# Designing a minibinder against a Thermotogae acylphosphatase

This site on a Thermotogae acylphosphatase posed a mixed chemical problem. Two adjacent loop methionines offered nonpolar surface, a glycine-rich loop offered mostly backbone, and arginines brought positive charge. A binder had to accommodate all of them on one small face.

Target sequence: MKASYKVLISGRVQGVGFRNFAYRRARKLGVCGYVRNLSDGRVEIVVSGNKSAVDSFLEDVKRGPMMARVADVEIDPVDVPDISGFIIE

Starting minibinder, 66 residues: GVPLADMSPEERNTYRLFLRVIERVRRDPTRRSIRELRELLDRMDDDERVIYAPLARLARRVLAAQ

All structures and binding effects described here were computed, and none was measured.

In the starting model, binder helix 1 ran from the target's Gly15 to Gly17 loop toward its Met66 and Met67. Helix 2 met the methionine loop and target Arg69, while helix 3 reached target Met66 and Arg24. Each variant was made from the running best, initially this design, and compared with it.

## 1. Positions 40 and 43

Changing binder leucine 40 to valine and arginine 43 to asparagine left predicted binding about the same. In helix 2, Val40 kept the leucine's contacts with target Met66 and Met67. Arg43 had hydrogen bonded to the backbone in and beside that loop, whereas Asn43 lay against target Gly17 and Phe21 and made a backbone hydrogen bond to target Asn20. The binder had adopted a different pose, so the tie did not show that asparagine could do the arginine's job. The starting design remained the running best.

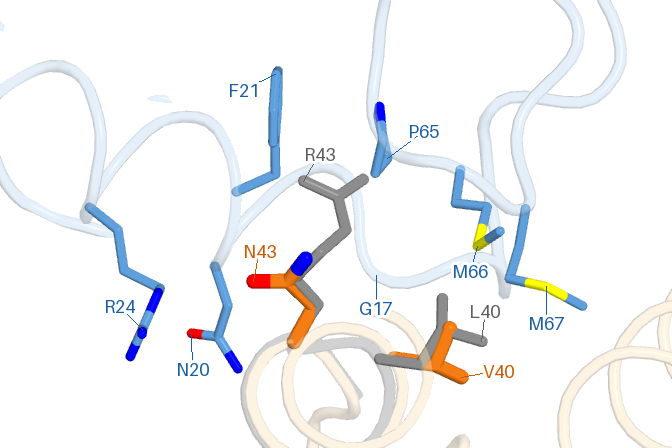
Arginine 43 to asparagine and leucine 40 to valine, with the old binder overlaid on the new pose, old side chains gray, new ones orange, and target residues including Asn20, Phe21 and Met66 blue. In every panel, a dashed line is a polar contact in that particular model; the description keeps to bonds found in a majority of the models.

## 2. Positions 36 and 44

With glutamate 36 to lysine and methionine 44 to phenylalanine, the binder was predicted to bind worse. Glu36 in helix 2 had formed a salt bridge with target Arg69, and loop residue Met44 had rested on target Met66. No reliable pose emerged. Charge repulsion or a rigid ring replacing a flexible chain could have been responsible.

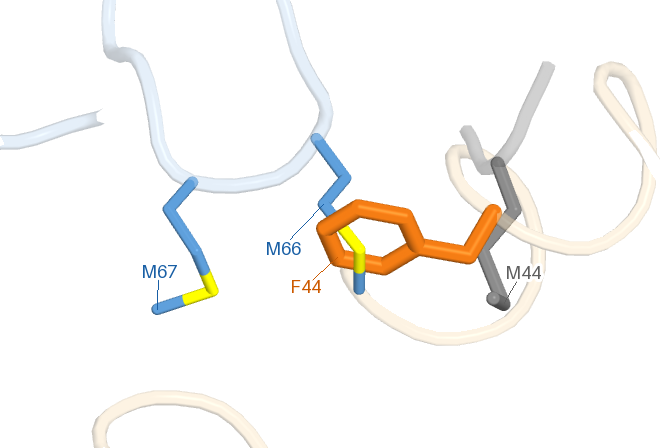
Methionine 44 to phenylalanine, overlaid on the earlier pose beside target Met66 and Met67.

## 3. Positions 18, 47 and 48

Phenylalanine 18 to leucine, aspartate 47 to lysine and glutamate 48 to aspartate were together predicted to weaken binding. Binder Phe18 and Glu48 had touched target Met66, with Glu48 also hydrogen bonding to its backbone, while Asp47 had paired with target Arg24 and Lys28. The variant could not be placed with confidence. Lysine may have repelled those basic residues, and the smaller side chains may have fallen short of the methionine.

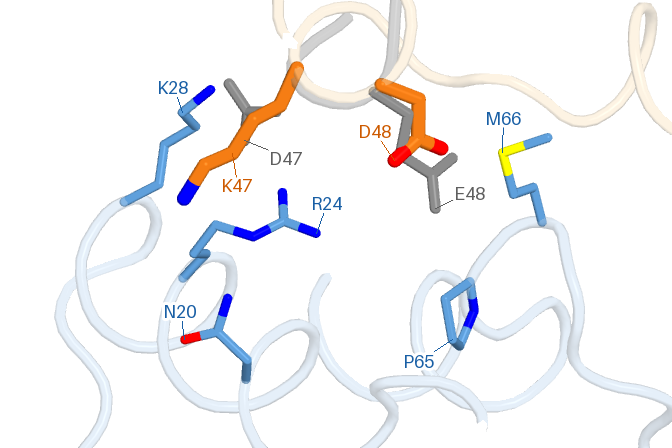
Aspartate 47 to lysine and glutamate 48 to aspartate, overlaid on the earlier pose near target Arg24, Lys28 and Met66.

## 4. Positions 26, 31 and 47

The variant carrying arginine 26 to alanine, arginine 31 to glutamate and aspartate 47 to isoleucine was predicted to bind better and became the running best. Binder positions 26 and 31 had no persistent target contact before or after. In helix 3, Ile47 gave up the aspartate's salt bridges but still lay against target Arg24, whose aliphatic stem can suit a nonpolar neighbour.

Elsewhere, binder Glu10 gained contact with target Gly15, as did Thr14 with target Met67, and Arg43 traded a backbone hydrogen bond from target Ala68 to Gly64. Either snugger packing or reduced positive charge could have helped.

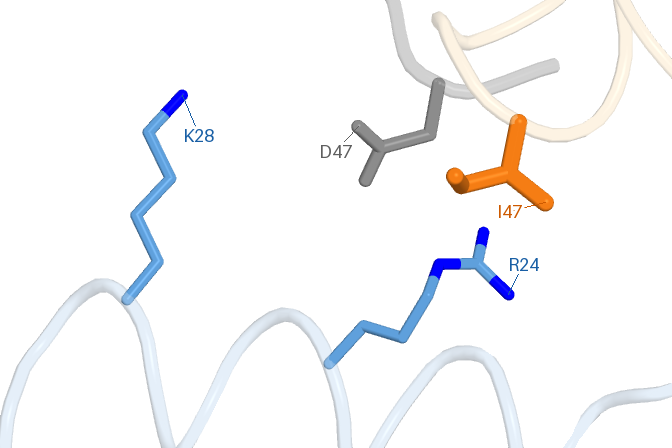
Aspartate 47 to isoleucine beside target Arg24 and Lys28.

## 5. Positions 10, 17 and 52

Glutamate 10 to asparagine, leucine 17 to glutamate and tyrosine 52 to leucine were predicted to weaken binding greatly. Binder Glu10 in helix 1 had made a salt bridge with target Arg19 and a hydrogen bond to the target's Gly17 backbone. Leu17 and Tyr52 had covered target Met67 and Met66, respectively. No dependable pose remained, plausibly because the salt bridge was removed and a charge placed against nonpolar surface.

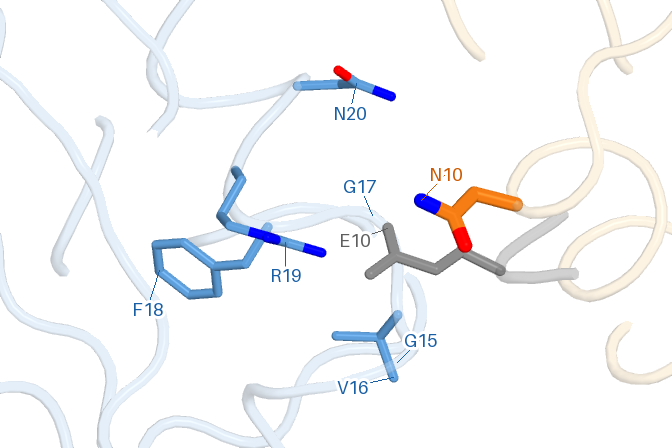
Glutamate 10 to asparagine near target Gly15, Gly17 and Arg19.

## 6. Positions 14 and 17

After threonine 14 to valine and leucine 17 to histidine, the binder was predicted to bind far worse. Both helix 1 residues still touched target Met67, but Val14 exchanged target Met66 for Val16. Binder Asn13 and Arg43 lost hydrogen bonds to target Gly15 and Gly64, respectively, and Asp45 lost its salt bridge with target Arg24. New contacts from binder Ser8 and Glu11 around target Asn20 and Arg24 apparently did not compensate.

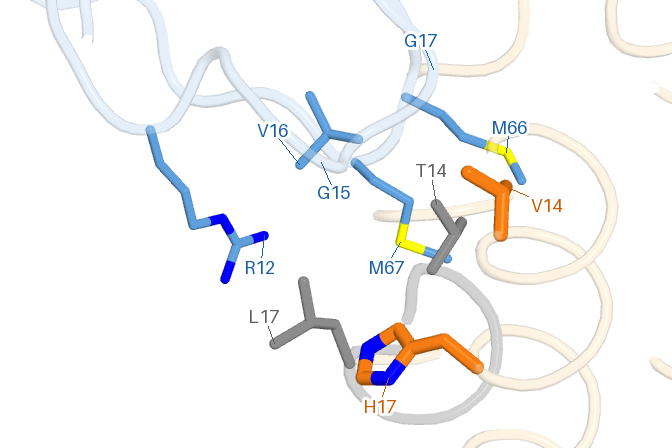
Threonine 14 to valine and leucine 17 to histidine near target Val16, Met66 and Met67.

## 7. Positions 14 and 40

Much weaker binding was predicted for threonine 14 to histidine with leucine 40 to lysine. In the running best, binder Thr14 had touched both target methionines and Leu40 had touched target Met67. The new pose was uncertain, but histidine may have crowded the loop, and burying lysine's charge would probably have been costly.

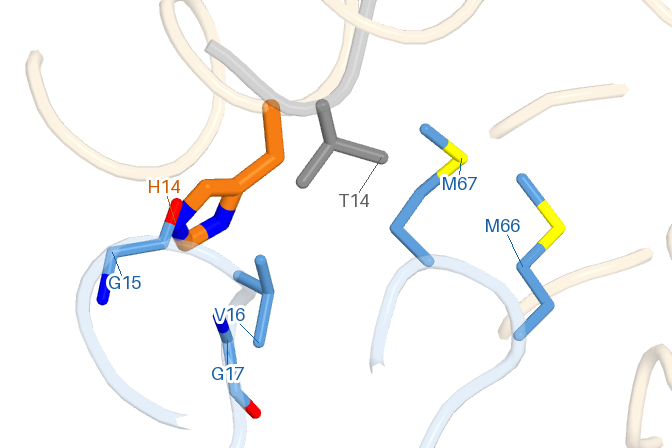
Threonine 14 to histidine near target Gly15, Met66 and Met67.

## 8. Positions 10, 13 and 21

Glutamate 10 to valine, asparagine 13 to aspartate and valine 21 to tryptophan gave a variant predicted to bind far worse. Its placement was unresolved. Valine could not reproduce Glu10's polar bonds to target Gly17 and Arg19, and aspartate lacked the amide donor with which Asn13 had probably bonded to the target's Gly15 backbone. Tryptophan also added bulk where binder Val21 had only grazed target Met67.

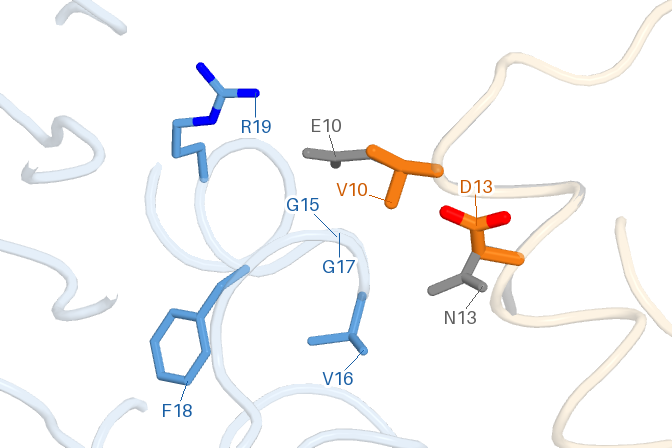
Glutamate 10 to valine and asparagine 13 to aspartate, overlaid on the earlier pose near target Gly15, Gly17 and Arg19.

## 9. Positions 13, 17 and 44

Together, asparagine 13 to arginine, leucine 17 to lysine and methionine 44 to tyrosine were predicted to weaken binding sharply. The original binder residues had contacted target Gly15, Met67 and Met66, respectively. No trustworthy arrangement replaced those contacts. Long cationic side chains may have been unwelcome near target Arg12, and tyrosine may have fitted the methionine poorly.

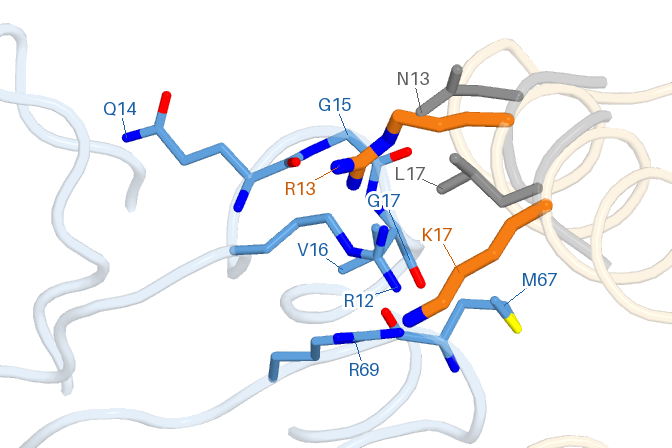
Leucine 17 to lysine and asparagine 13 to arginine, overlaid on the earlier pose near target Arg12, Gly15 and Met67.

## 10. Positions 36, 43 and 48

A binder with glutamate 36 to asparagine, arginine 43 to glutamate and glutamate 48 to lysine was predicted to bind far worse. It had no convincing pose. Arg43 had hydrogen bonded to the target backbone from Arg63 through Met66, and glutamate could not donate to carbonyls there. The other substitutions removed the carboxylates that had engaged target Arg69 and the Met66 backbone, so several losses probably combined.

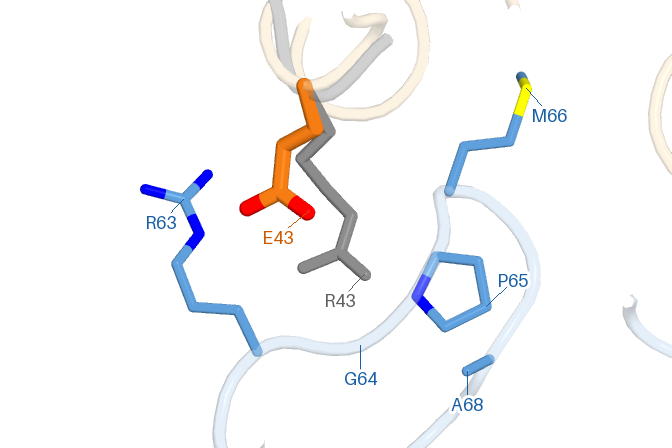
Arginine 43 to glutamate, overlaid on the earlier pose beside target Arg63 through Met66.

## 11. Positions 18, 43 and 52

Predicted binding weakened greatly with phenylalanine 18 to methionine, arginine 43 to leucine and tyrosine 52 to valine. Each original binder residue had pressed against target Met66. The complex could not be modelled reliably, but the replacements lacked both the aromatic surfaces and the arginine's hydrogen bond donors, suggesting that nonpolar character alone was insufficient.

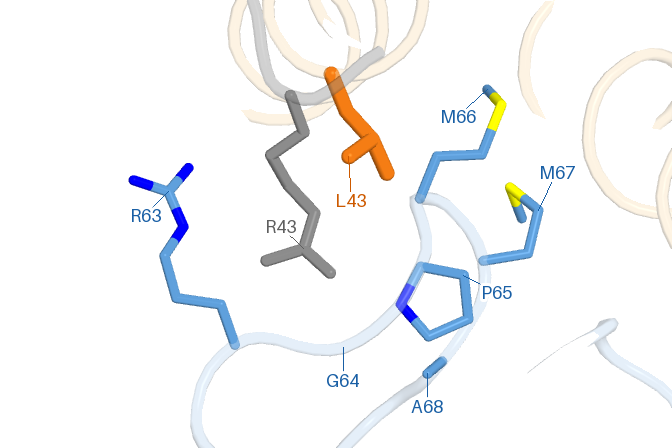
Arginine 43 to leucine, overlaid on the earlier pose beside target Arg63 through Ala68.

## 12. Positions 18 and 43

Phenylalanine 18 to leucine with arginine 43 to phenylalanine was predicted to weaken binding severely. No pose was well supported. A ring at binder position 43 could not replace the hydrogen bonds to the target backbone, and leucine may have covered target Met66 less fully. Since Phe18 and Arg43 again changed together, their contributions remained entangled.

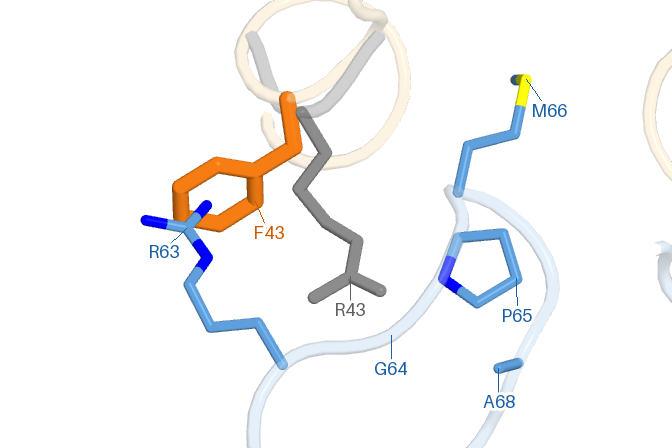
Arginine 43 to phenylalanine, overlaid on the earlier pose near target Gly64, Pro65 and Met66.

## 13. Positions 21, 31 and 47

With valine 21 to alanine, glutamate 31 to arginine and isoleucine 47 to aspartate, the design was predicted to bind worse. Binder Asp47 formed salt bridges with target Arg24, Arg25 and Lys28, and Arg31 had no lasting contact. Position 21 lost its slight touch on target Met67, and Glu10 its contact with target Gly15. Binder Arg43 regained its bond to target Ala68 but sat near the like charge of target Arg69.

Extra salt bridges thus did not ensure improvement, perhaps because exposed ion pairs gain little over hydration. The fourth variant remained the running best.

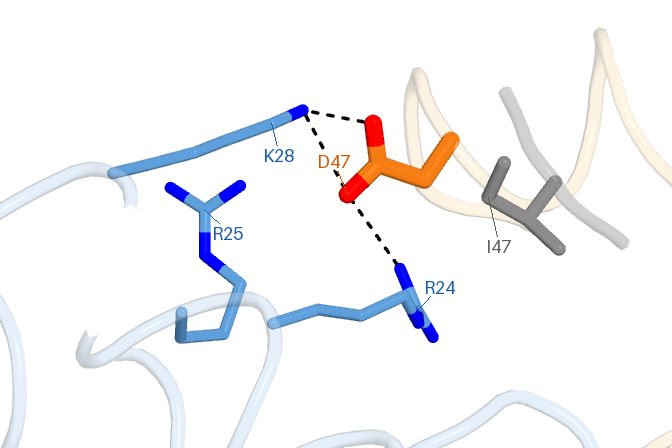
Isoleucine 47 to aspartate beside target Arg24, Arg25 and Lys28.

## 14. Positions 20 and 35

Arginine 20 to glutamate and arginine 35 to alanine were predicted to strengthen binding, and both were carried forward. These binder positions, in helices 1 and 2, had no consistent target contact in either form, so contacts did not explain the gain. Reduced long-range repulsion from the arginine-rich site was one possibility.

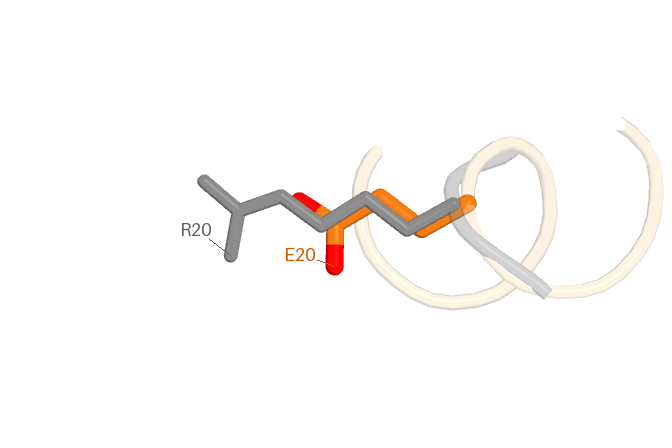
Arginine 20 to glutamate, with no target residue near enough to draw.

## 15. Positions 5, 8 and 32

Alanine 5 to serine, serine 8 to aspartate and arginine 32 to glutamate produced a variant predicted to bind better, the new running best. In the binder's opening loop, Asp8 now just brushed target Asn20, while Ser5 and helix 2 residue Glu32, like their predecessors, made no stable contact. So slight a change in contacts explained little, but the added negative charge again fitted an electrostatic reading.

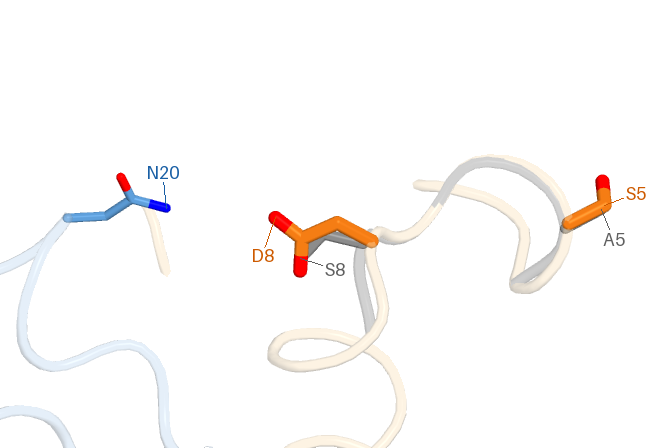
Serine 8 to aspartate and alanine 5 to serine, with target Asn20.

## 16. Positions 18 and 48

Phenylalanine 18 to tyrosine and glutamate 48 to phenylalanine were predicted to weaken binding greatly and were not kept. Binder Glu48 had lain against target Pro65 and Met66 and hydrogen bonded to the latter's backbone, which a phenyl ring could not do. Tyrosine's hydroxyl may also have disturbed the packing on target Met66, although no secure pose was available to check this.

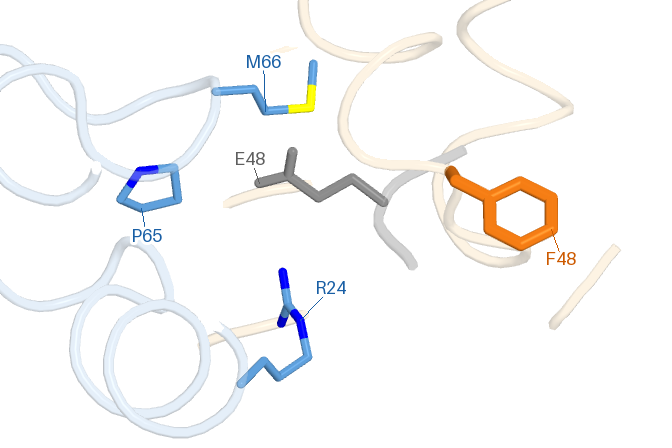
Glutamate 48 to phenylalanine, overlaid on the earlier pose near target Arg24, Pro65 and Met66.

## The overall best and what the site favored

The fifteenth variant was the overall best, with a confidently modelled interface, and was predicted to bind far better than the start. It carried the new residues Ser5, Asp8, Glu20, Ala26, Glu31, Glu32, Ala35 and Ile47.

Final sequence: GVPLSDMDPEERNTYRLFLEVIERVARDPTEESIAELRELLDRMDDIERVIYAPLARLARRVLAAQ

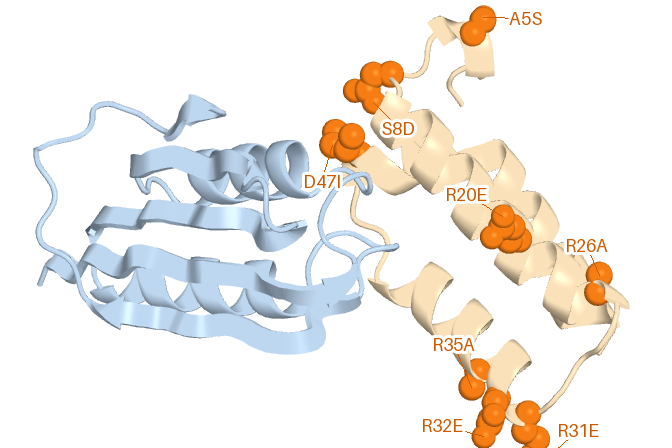
The final complex, with the target pale blue, the binder pale orange and side chains differing from the start as orange spheres.

The predictions favored a largely nonpolar enclosure for target Met66 and Met67, built from compact Thr14, aliphatic Leu17 and Leu40, flexible Met44 and aromatic Phe18 and Tyr52 on the binder. Around it, they favored side chains able to hydrogen bond to target backbone: Glu10 and Asn13 at the glycine-rich loop, and Arg43 and Glu48 at the methionine loop. Binder acids at 10, 36 and 45 met target Arg19, Arg69 and Arg24, respectively, while position 47 accommodated isoleucine.

Because substitutions always came in groups, these preferences were inferences. The predictions argued against charges at binder positions 17 and 40, rings at 14 and 44, and removal of the backbone-binding groups, although asparagine at 43 was tolerated in another pose. They favored preserving that core and replacing the binder's arginines outside the interface with neutral or acidic residues.